# Mutational analysis of a minibinder against a bacterial thioesterase domain-containing protein

Target, a bacterial thioesterase domain-containing protein (possibly one domain of it): MTAGPEPNERVAEVRERVDASTFHRAFGMRLEHVAEGEVDLRLEAGPEHLNLMGTVHGGVLATLADSATGLAYRTVLEPGTTFTTIQLSLTYLTAGRAGRIVARGRVVKQGRRTGYAEADVVDGKGKLLARATALLAVTPEPQ

Starting minibinder, 77 residues: DDDDEDVKAEDEEAFEEEAEKLAKALKKLPGVSPDIVETFIEALRAVAEYYLENGLDPDDLEEVVEELLEIAAAILN

Structure prediction before any mutation:
């Protein structure tokens, strides 16, 4: 699917939301890529992100994936609607290490009442650490 | 005030009917397993619960079923 030449208002909105987000800033997440239906979030995992075994905490990977799928979906939201993540499912495949981690969120399906997105979480060498799926409930935007 | 008890009972019957439709339709898709059927039934339950708790019309469950089938078809291909 290609977007027309129209302004990328939803893409710009995602950039503004991430820039303004105290949560993303405090967690250390940075926007690396945004386009229609696509968001890559980068984290430089440091000591504060590690579990007692010295690998990246699974909750950190889940947070990255949750944000990447939700932000990816925000780039395709219809005017007058919003969404809430109903389910986030992760499969943890490989332990992560300190350093660069990227969650690559992609919209899979956009419906009137539901949305579905996926994310691959990879390390700096491109190794797949986890896969996520997100089911979203789409609702009218509150006044 | 409310008749929430009557509404919740009717909502549960509507959910059960739509869940059965979803399960039957999922089983017709190539590559579907019992685990996949269960996953999508739980997805239907989660969306239905969210919509009902937020005052949305439960008659929309048919549309949610159709959309979940589209999602399943997309990810199983």
């Amino acid at each position: 699917m290609t977007a027309g030449p129209e302004p990328n208002e939803r893409v710009a909105e995602v950039r503004e939301r991430v820039d303004a987000s105290t949560f993303h800033r405090a967690f250390g997440m940075r926007l690396e890529h945004v386009a229609e239906g696509e968001v890559d979030l980068r984290l430089e995992a440091g000591p504060e992100h590690l579990n007692l075994m010295g690998t990246v905490h699974g909750g950190v990977l889940a947070t990255l994936a949750d944000s990447a799928t939700g932000l990816a979906y925000r780039t395709v939201l219809e005017p007058g609607t919003t969404f809430t993540t109903i389910q986030l499912s992760l499969t943890y495949l490989t332990a992560g290490r300190a350093g660069r981690i990227v969650a690559r969120g992609r919209v899979v399906k956009q419906g009137r009442r539901t949305g579905y997105a996926e994310a691959d979480v990879v390390d700096g060498k491109g190794k797949l650490l986890a896969r996520a799926t997100a089911l979203l409930a789409v609702t009218p935007e509150p006044q | 005030d409310d008749d929430d008890e009557d509404v919740k009972a009717e909502d549960e019957e509507a959910f059960e009917e739509e869940a059965e439709k979803l399960a039957k339709a999922l089983k017709k898709l190539p590559g579907v397993s019992p685990d996949i059927v269960e996953t999508f039934i739980e997805a239907l339950r989660a969306v239905a619960e969210y919509y009902l708790e937020n005052g949305l019309d439960p008659d929309d469950l048919e549309e949610v079923v159709e959309e979940l089938l589209e999602i399943a078809a997309a990810i199983l291909n």

The site comprised target strands bearing T84, I86, Q87, K109, T114, Y116, L135 and A137, together with a positively charged loop, G111–R112–R113. Binder helix 2 lay mainly against the strands, while helix 3 faced the loop and target K109 and Y116.

All structures and binding effects described here were predicted by computation, not measured. Each trial was compared with the baseline, the best design up to that point.

## Trial 1. E63R and E67I

E63R with E67I ranked lower than the starting design. Binder E63 had formed salt bridges with target R112 and R113, while E67 had hydrogen-bonded to the backbone of target R112, R113 and T114 and to the T114 side chain. The variant could not be placed reliably. Charge repulsion and lost hydrogen bonds were both plausible causes.

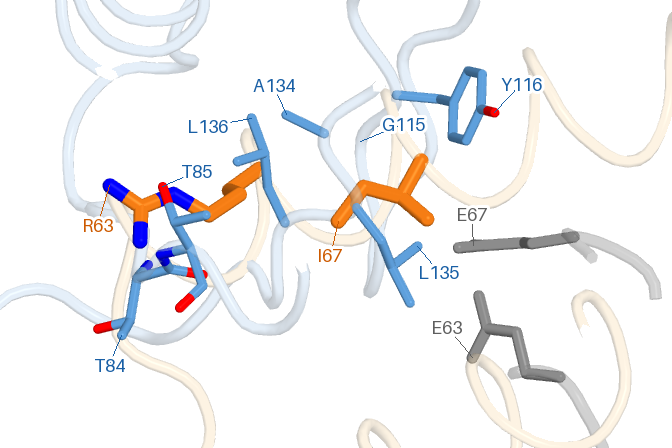
E63R and E67I overlaid on the earlier pose near target T84, Y116 and L135, with old side chains gray, new ones orange and target residues blue. Each close-up shows one of several predicted models, with close polar atoms joined by dashes; the text follows the consensus of the predictions, so the two can differ.

## Trial 2. A74V

A74V left the ranking essentially unchanged and was not kept. Like alanine, valine at this helix 3 position only grazed target V108. Elsewhere, binder V64 gained contact with target R113, and binder A46 lost contact with target Q87.

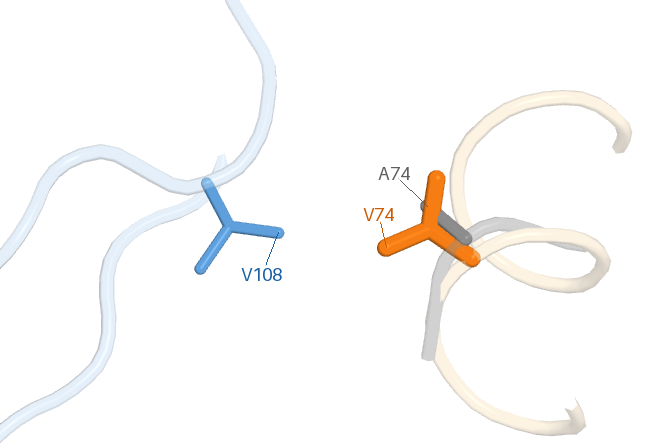
A74V beside target V108.

## Trial 3. A74I

A74I ranked about level with the baseline, which was retained. The longer side chain reached target K109, and binder Y50 met target T139, while binder A46 again lost target Q87. The added packing brought no clear net benefit.

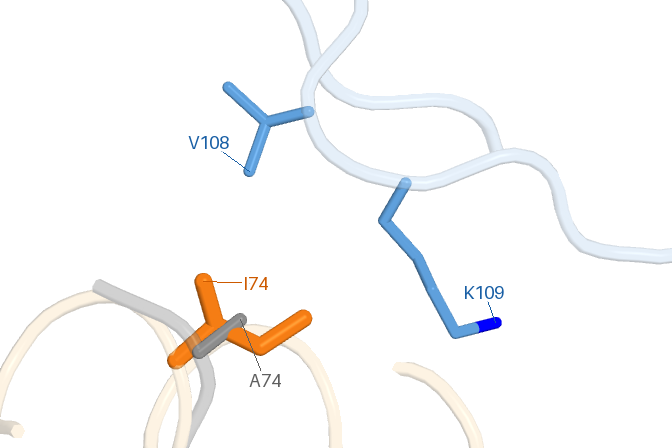
A74I with target V108 and K109.

## Trial 4. A46Q, Y51T, D60Y and E63W

The calculation disfavored the combination of A46Q, Y51T, D60Y and E63W. In the baseline, binder A46 rested against target Q87, Y51 hydrogen-bonded to the backbone of target R113 and V138, and D60 and E63 formed salt bridges to the loop. No dependable binding mode emerged. Replacing both acids with bulky aromatics may have weakened charge complementarity, although no mutation was isolated.

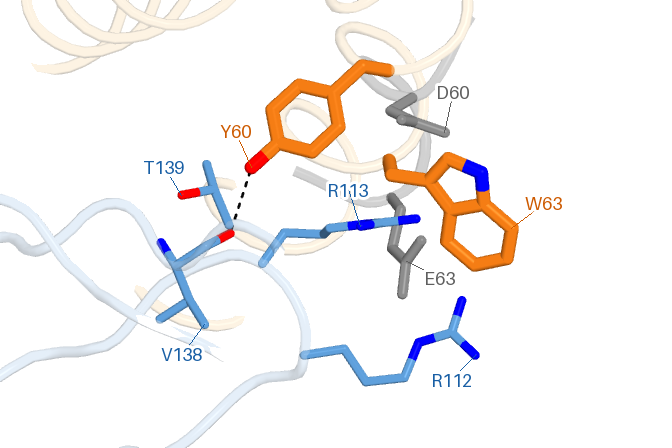
D60Y and E63W near target R112, R113, V138 and T139.

## Trial 5. E18V and Y51I

E18V with Y51I made little difference to the ranking, and neither was carried forward. Binder position 18, in helix 1, had no persistent target contact before or after. I51 gave up the tyrosine's hydrogen bonds and its contact with target A137, leaning instead on target R113. Binder V47, Y50 and L56 gained contacts with target I86, T139 and R113, respectively, while A46 lost target Q87. New packing may have offset the missing bonds.

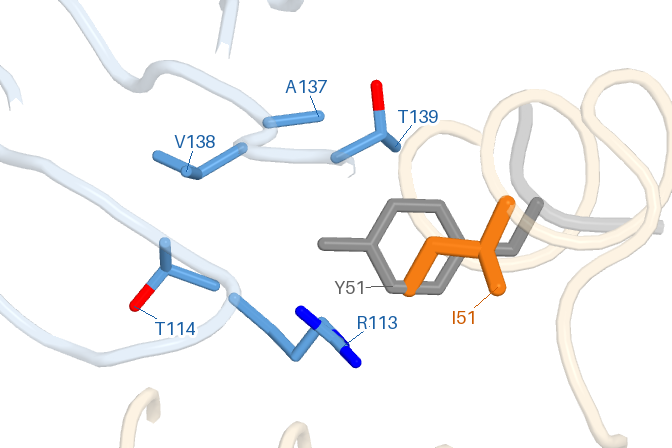
Y51I among target R113, T114, A137, V138 and T139.

## Trial 6. A46T, E63D, I71L and A74Y

Together, A46T, E63D, I71L and A74Y ranked lower. Binder I71 had lain against target K109 and Y116, and the alanines had sat by target Q87 and V108. The variant's position was uncertain, so a shorter reach from D63 to the arginines, altered packing and crowding all remained conjectures.

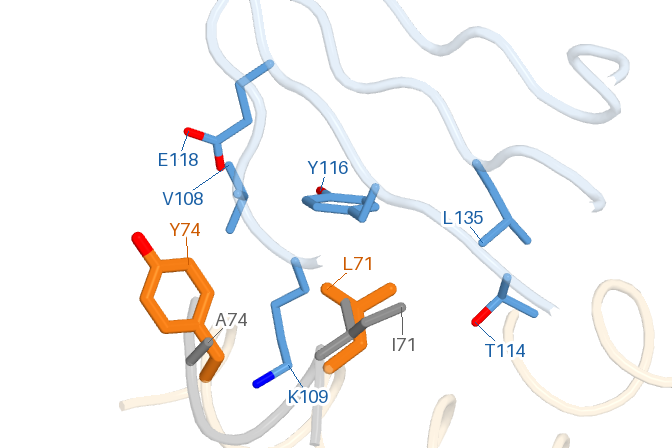
I71L and A74Y near target V108, K109, Y116 and L135.

## Trial 7. A43L, Y50H, D60Q and E63F

The variant carrying A43L, Y50H, D60Q and E63F was disfavored. Binder A43 had made only marginal contact, but Y50 had hydrogen-bonded to target T84 and covered T84, I86 and A137. No reliable complex was obtained, perhaps because the smaller histidine covered less of the strands or because the salt bridges from binder positions 60 and 63 were removed.

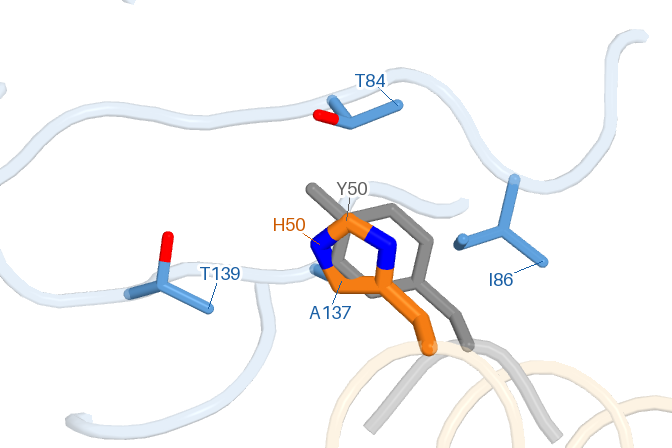
Y50H with target T84, I86, A137 and T139.

## Trial 8. E67K

E67K alone ranked lower. Binder E67 had nestled against target G111 and R113 while hydrogen-bonding along R112–T114, and the lysine variant lacked a well-defined placement. A carboxylate can accept hydrogen bonds from backbone NH groups. Lysine cannot, and its positive charge probably also suited the arginine-bearing loop poorly.

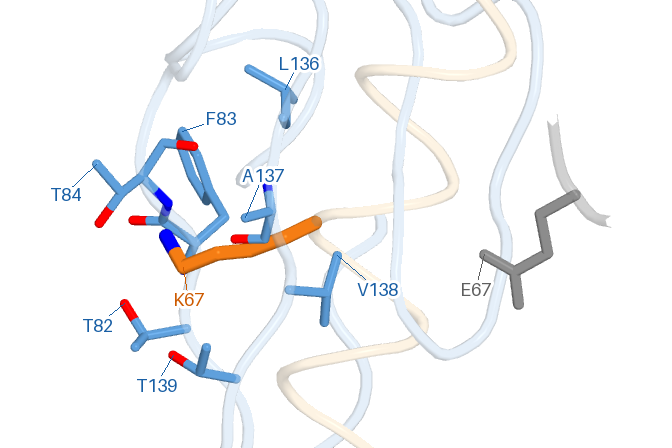
E67K overlaid on the earlier pose, with target T84, A137, V138 and T139.

## Trial 9. Y51Q, V64H, E67T and I75F

Combining Y51Q, V64H, E67T and I75F lowered the ranking. Binder Y51 and E67 had bonded to the target backbone, V64 had skimmed target R113 and T114, and I75 had met target Y116. The new contacts could not be assigned. Threonine was probably too short to replace glutamate, though the other mutations may have contributed.

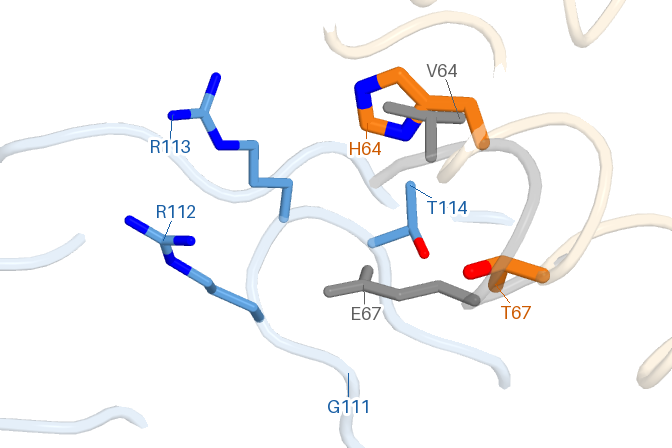
V64H and E67T beside target G111, R112, R113 and T114.

## Trial 10. E67L and E70Q

E67L with E70Q was disfavored by the calculation. Leucine could not supply the hydrogen bonds of binder E67, and neutral glutamine could not keep the salt bridge from E70 to target K109. Either loss might explain why the binder had no convincing placement.

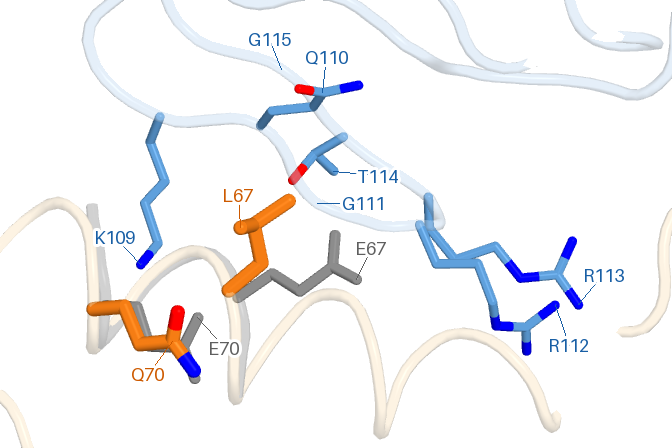
E67L and E70Q overlaid on the earlier pose along target K109–G115.

## Trial 11. E70F

The single mutation E70F ranked below the baseline. Binder E70 had both lain against target K109 and paired with its charge, whereas phenylalanine left the modelled complex uncertain. This suggested that nonpolar bulk could not substitute for the salt bridge.

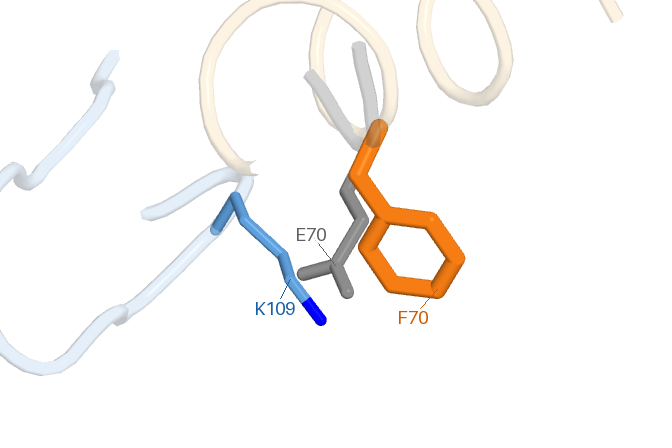
E70F beside target K109.

## Trial 12. V64Q, E67V, E70P and I71L

V64Q, E67V, E70P and I71L jointly ranked lower, leaving the starting design as the baseline. The original residues had faced the target loop, K109 and Y116, but no trustworthy arrangement was found for their replacements. Both acids were lost, and proline, which lacks a backbone NH, may also have distorted helix 3.

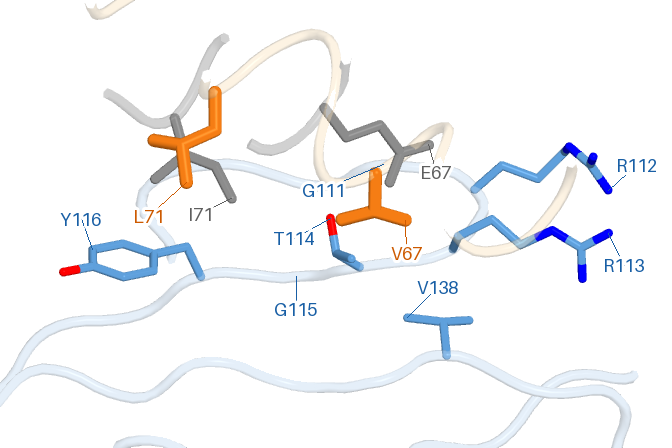
E67V and I71L overlaid on the earlier pose near target G111–Y116 and V138.

## Trial 13. Y51V, N54Q, L56V and D60E

Y51V, N54Q, L56V and D60E together ranked higher and formed the new baseline. Binder V51 traded the tyrosine's backbone hydrogen bonds and A137 contact for packing against target T139. Q54 also reached T139, where asparagine had made no steady contact. In the binder's loop, position 56 went from brushing target T139 to resting on R113. E60, one methylene longer than aspartate, formed salt bridges with target R112 as well as R113, though it no longer packed against the latter.

Binder Y50, V64 and E67 gained packing with target T139, R113 and T114, respectively, and A46 lost target Q87. The gain may have reflected a better overall fit, but could not be credited to one mutation.

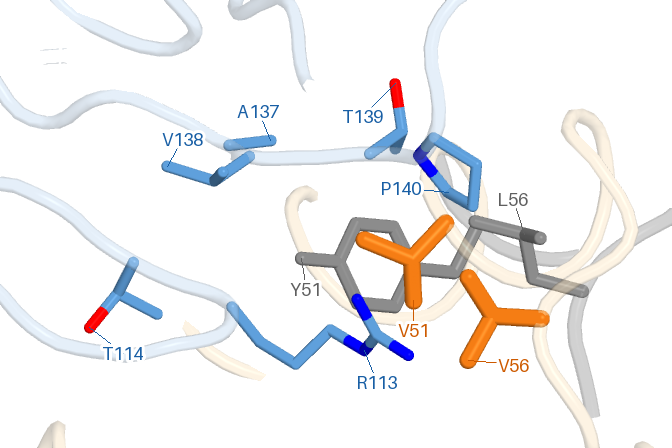
Y51V and L56V near target R113, A137, T139 and P140.

## Trial 14. D11H and E63V

The calculation favored D11H with E63V, and both were kept. Binder position 11 made no lasting target contact in either form. E63 had contacted and formed a salt bridge with target R112, whereas V63 lay against both R112 and R113. Arginine offers a nonpolar stem as well as a charge, and with binder E60 pairing with both arginines, compact packing may have sufficed here. Earlier replacements of E63 lacked E60 and accompanied other interface mutations. A contribution from D11H could not be excluded.

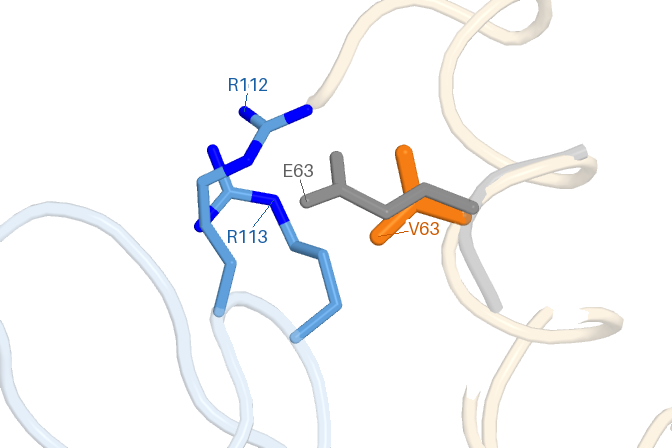
E63V with target R112 and R113.

## Trial 15. E67R

E67R ranked far lower and was discarded. Binder E67 had still touched target G111 and hydrogen-bonded along R112–T114, and with arginine the binder could not be positioned with confidence. Like every other replacement tried here, arginine lacked the carboxylate that this loop appeared to require, and it also added an unfavorable charge.

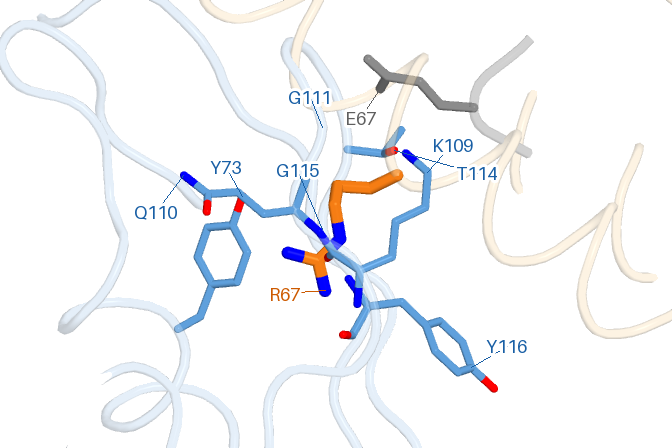
E67R overlaid on the earlier pose near target K109, G111, T114 and Y116.

## Trial 16. A43R

A43R ranked higher and joined the baseline. Alanine in helix 2 had scarcely reached target Q87 and L135, whereas arginine hydrogen-bonded to Q87 and lay against L135. The gain belonged to this mutation alone, probably because a long side chain with a polar tip could serve both neighbors.

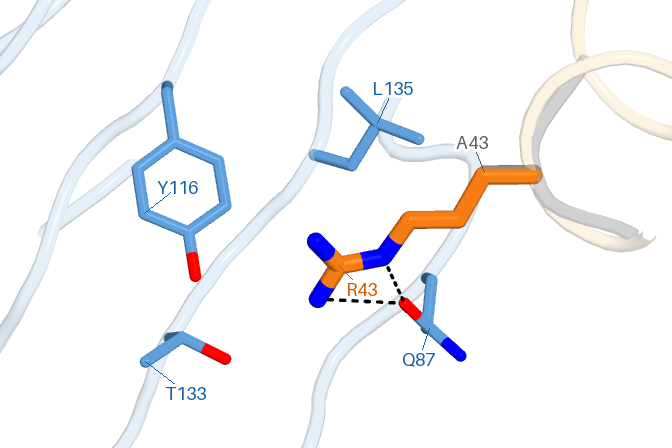
A43R among target Q87, Y116, T133 and L135.

## Trial 17. A74I and I75E

A74I with I75E was favored, and both were carried forward. Binder A74 had only brushed target K109, while I74 settled against V108 and K109. E75 preserved the contact with target Y116 and added a hydrogen bond to it. Binder E70 gained packing with target K109 as I71 lost it, and Y50 lost target I86. Because A74I alone had been neutral in trial 3, the gain may have depended on I75E or on the changed baseline.

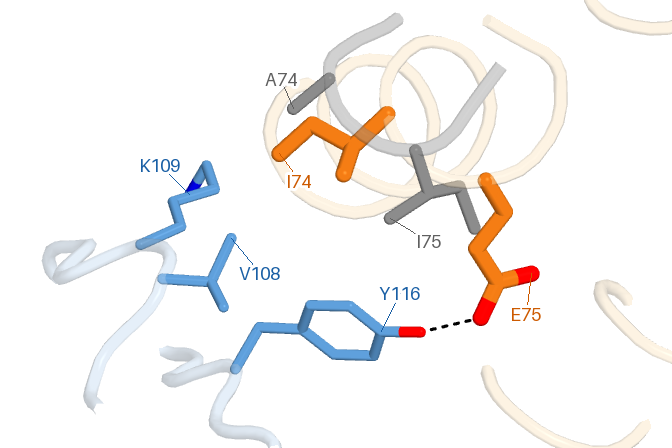
A74I and I75E with target V108, K109 and Y116.

## Final design

The design from trial 17 was the best overall and ranked far higher than the start, with a confidently predicted interface. It carried D11H, A43R, Y51V, N54Q, L56V, D60E, E63V, A74I and I75E.

Final sequence: DDDDEDVKAEHEEAFEEEAEKLAKALKKLPGVSPDIVETFIERLRAVAEYVLEQGVDPDELEVVVEELLEIAAIELN

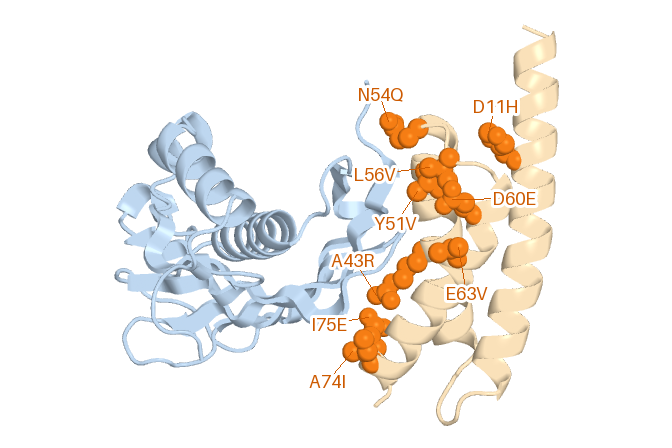
The final complex, with the target pale blue, the binder pale orange and side chains that differ from the start as orange spheres.

## What the predictions favored against this target

The clearest preferences were for glutamate at binder position 67, hydrogen-bonded along target R112–T114, and at position 70, paired with target K109. Around target R112 and R113, the favored design combined a long acid at binder position 60 with compact nonpolar side chains at 56, 63 and 64.

On the strands, the predictions favored packing accompanied by polar contacts. Binder R43 hydrogen-bonded to target Q87, and E75 to target Y116. Aromatic Y50 covered target T84, A137 and T139, with V51 and Q54 also meeting T139. Aliphatic V47, L68 and I71 lay against target I86, L135 and Y116, respectively, and I74 against V108 and K109. Many of these residues were tested only in groups, and V47 and L68 were never varied.

The calculations argued against replacing binder E67, especially with a positive residue, and against exchanging E70 for phenylalanine. Removing the acids at both 60 and 63 was also disfavored, though only tested alongside other mutations. Extra nonpolar bulk at position 74 brought no predicted benefit on its own.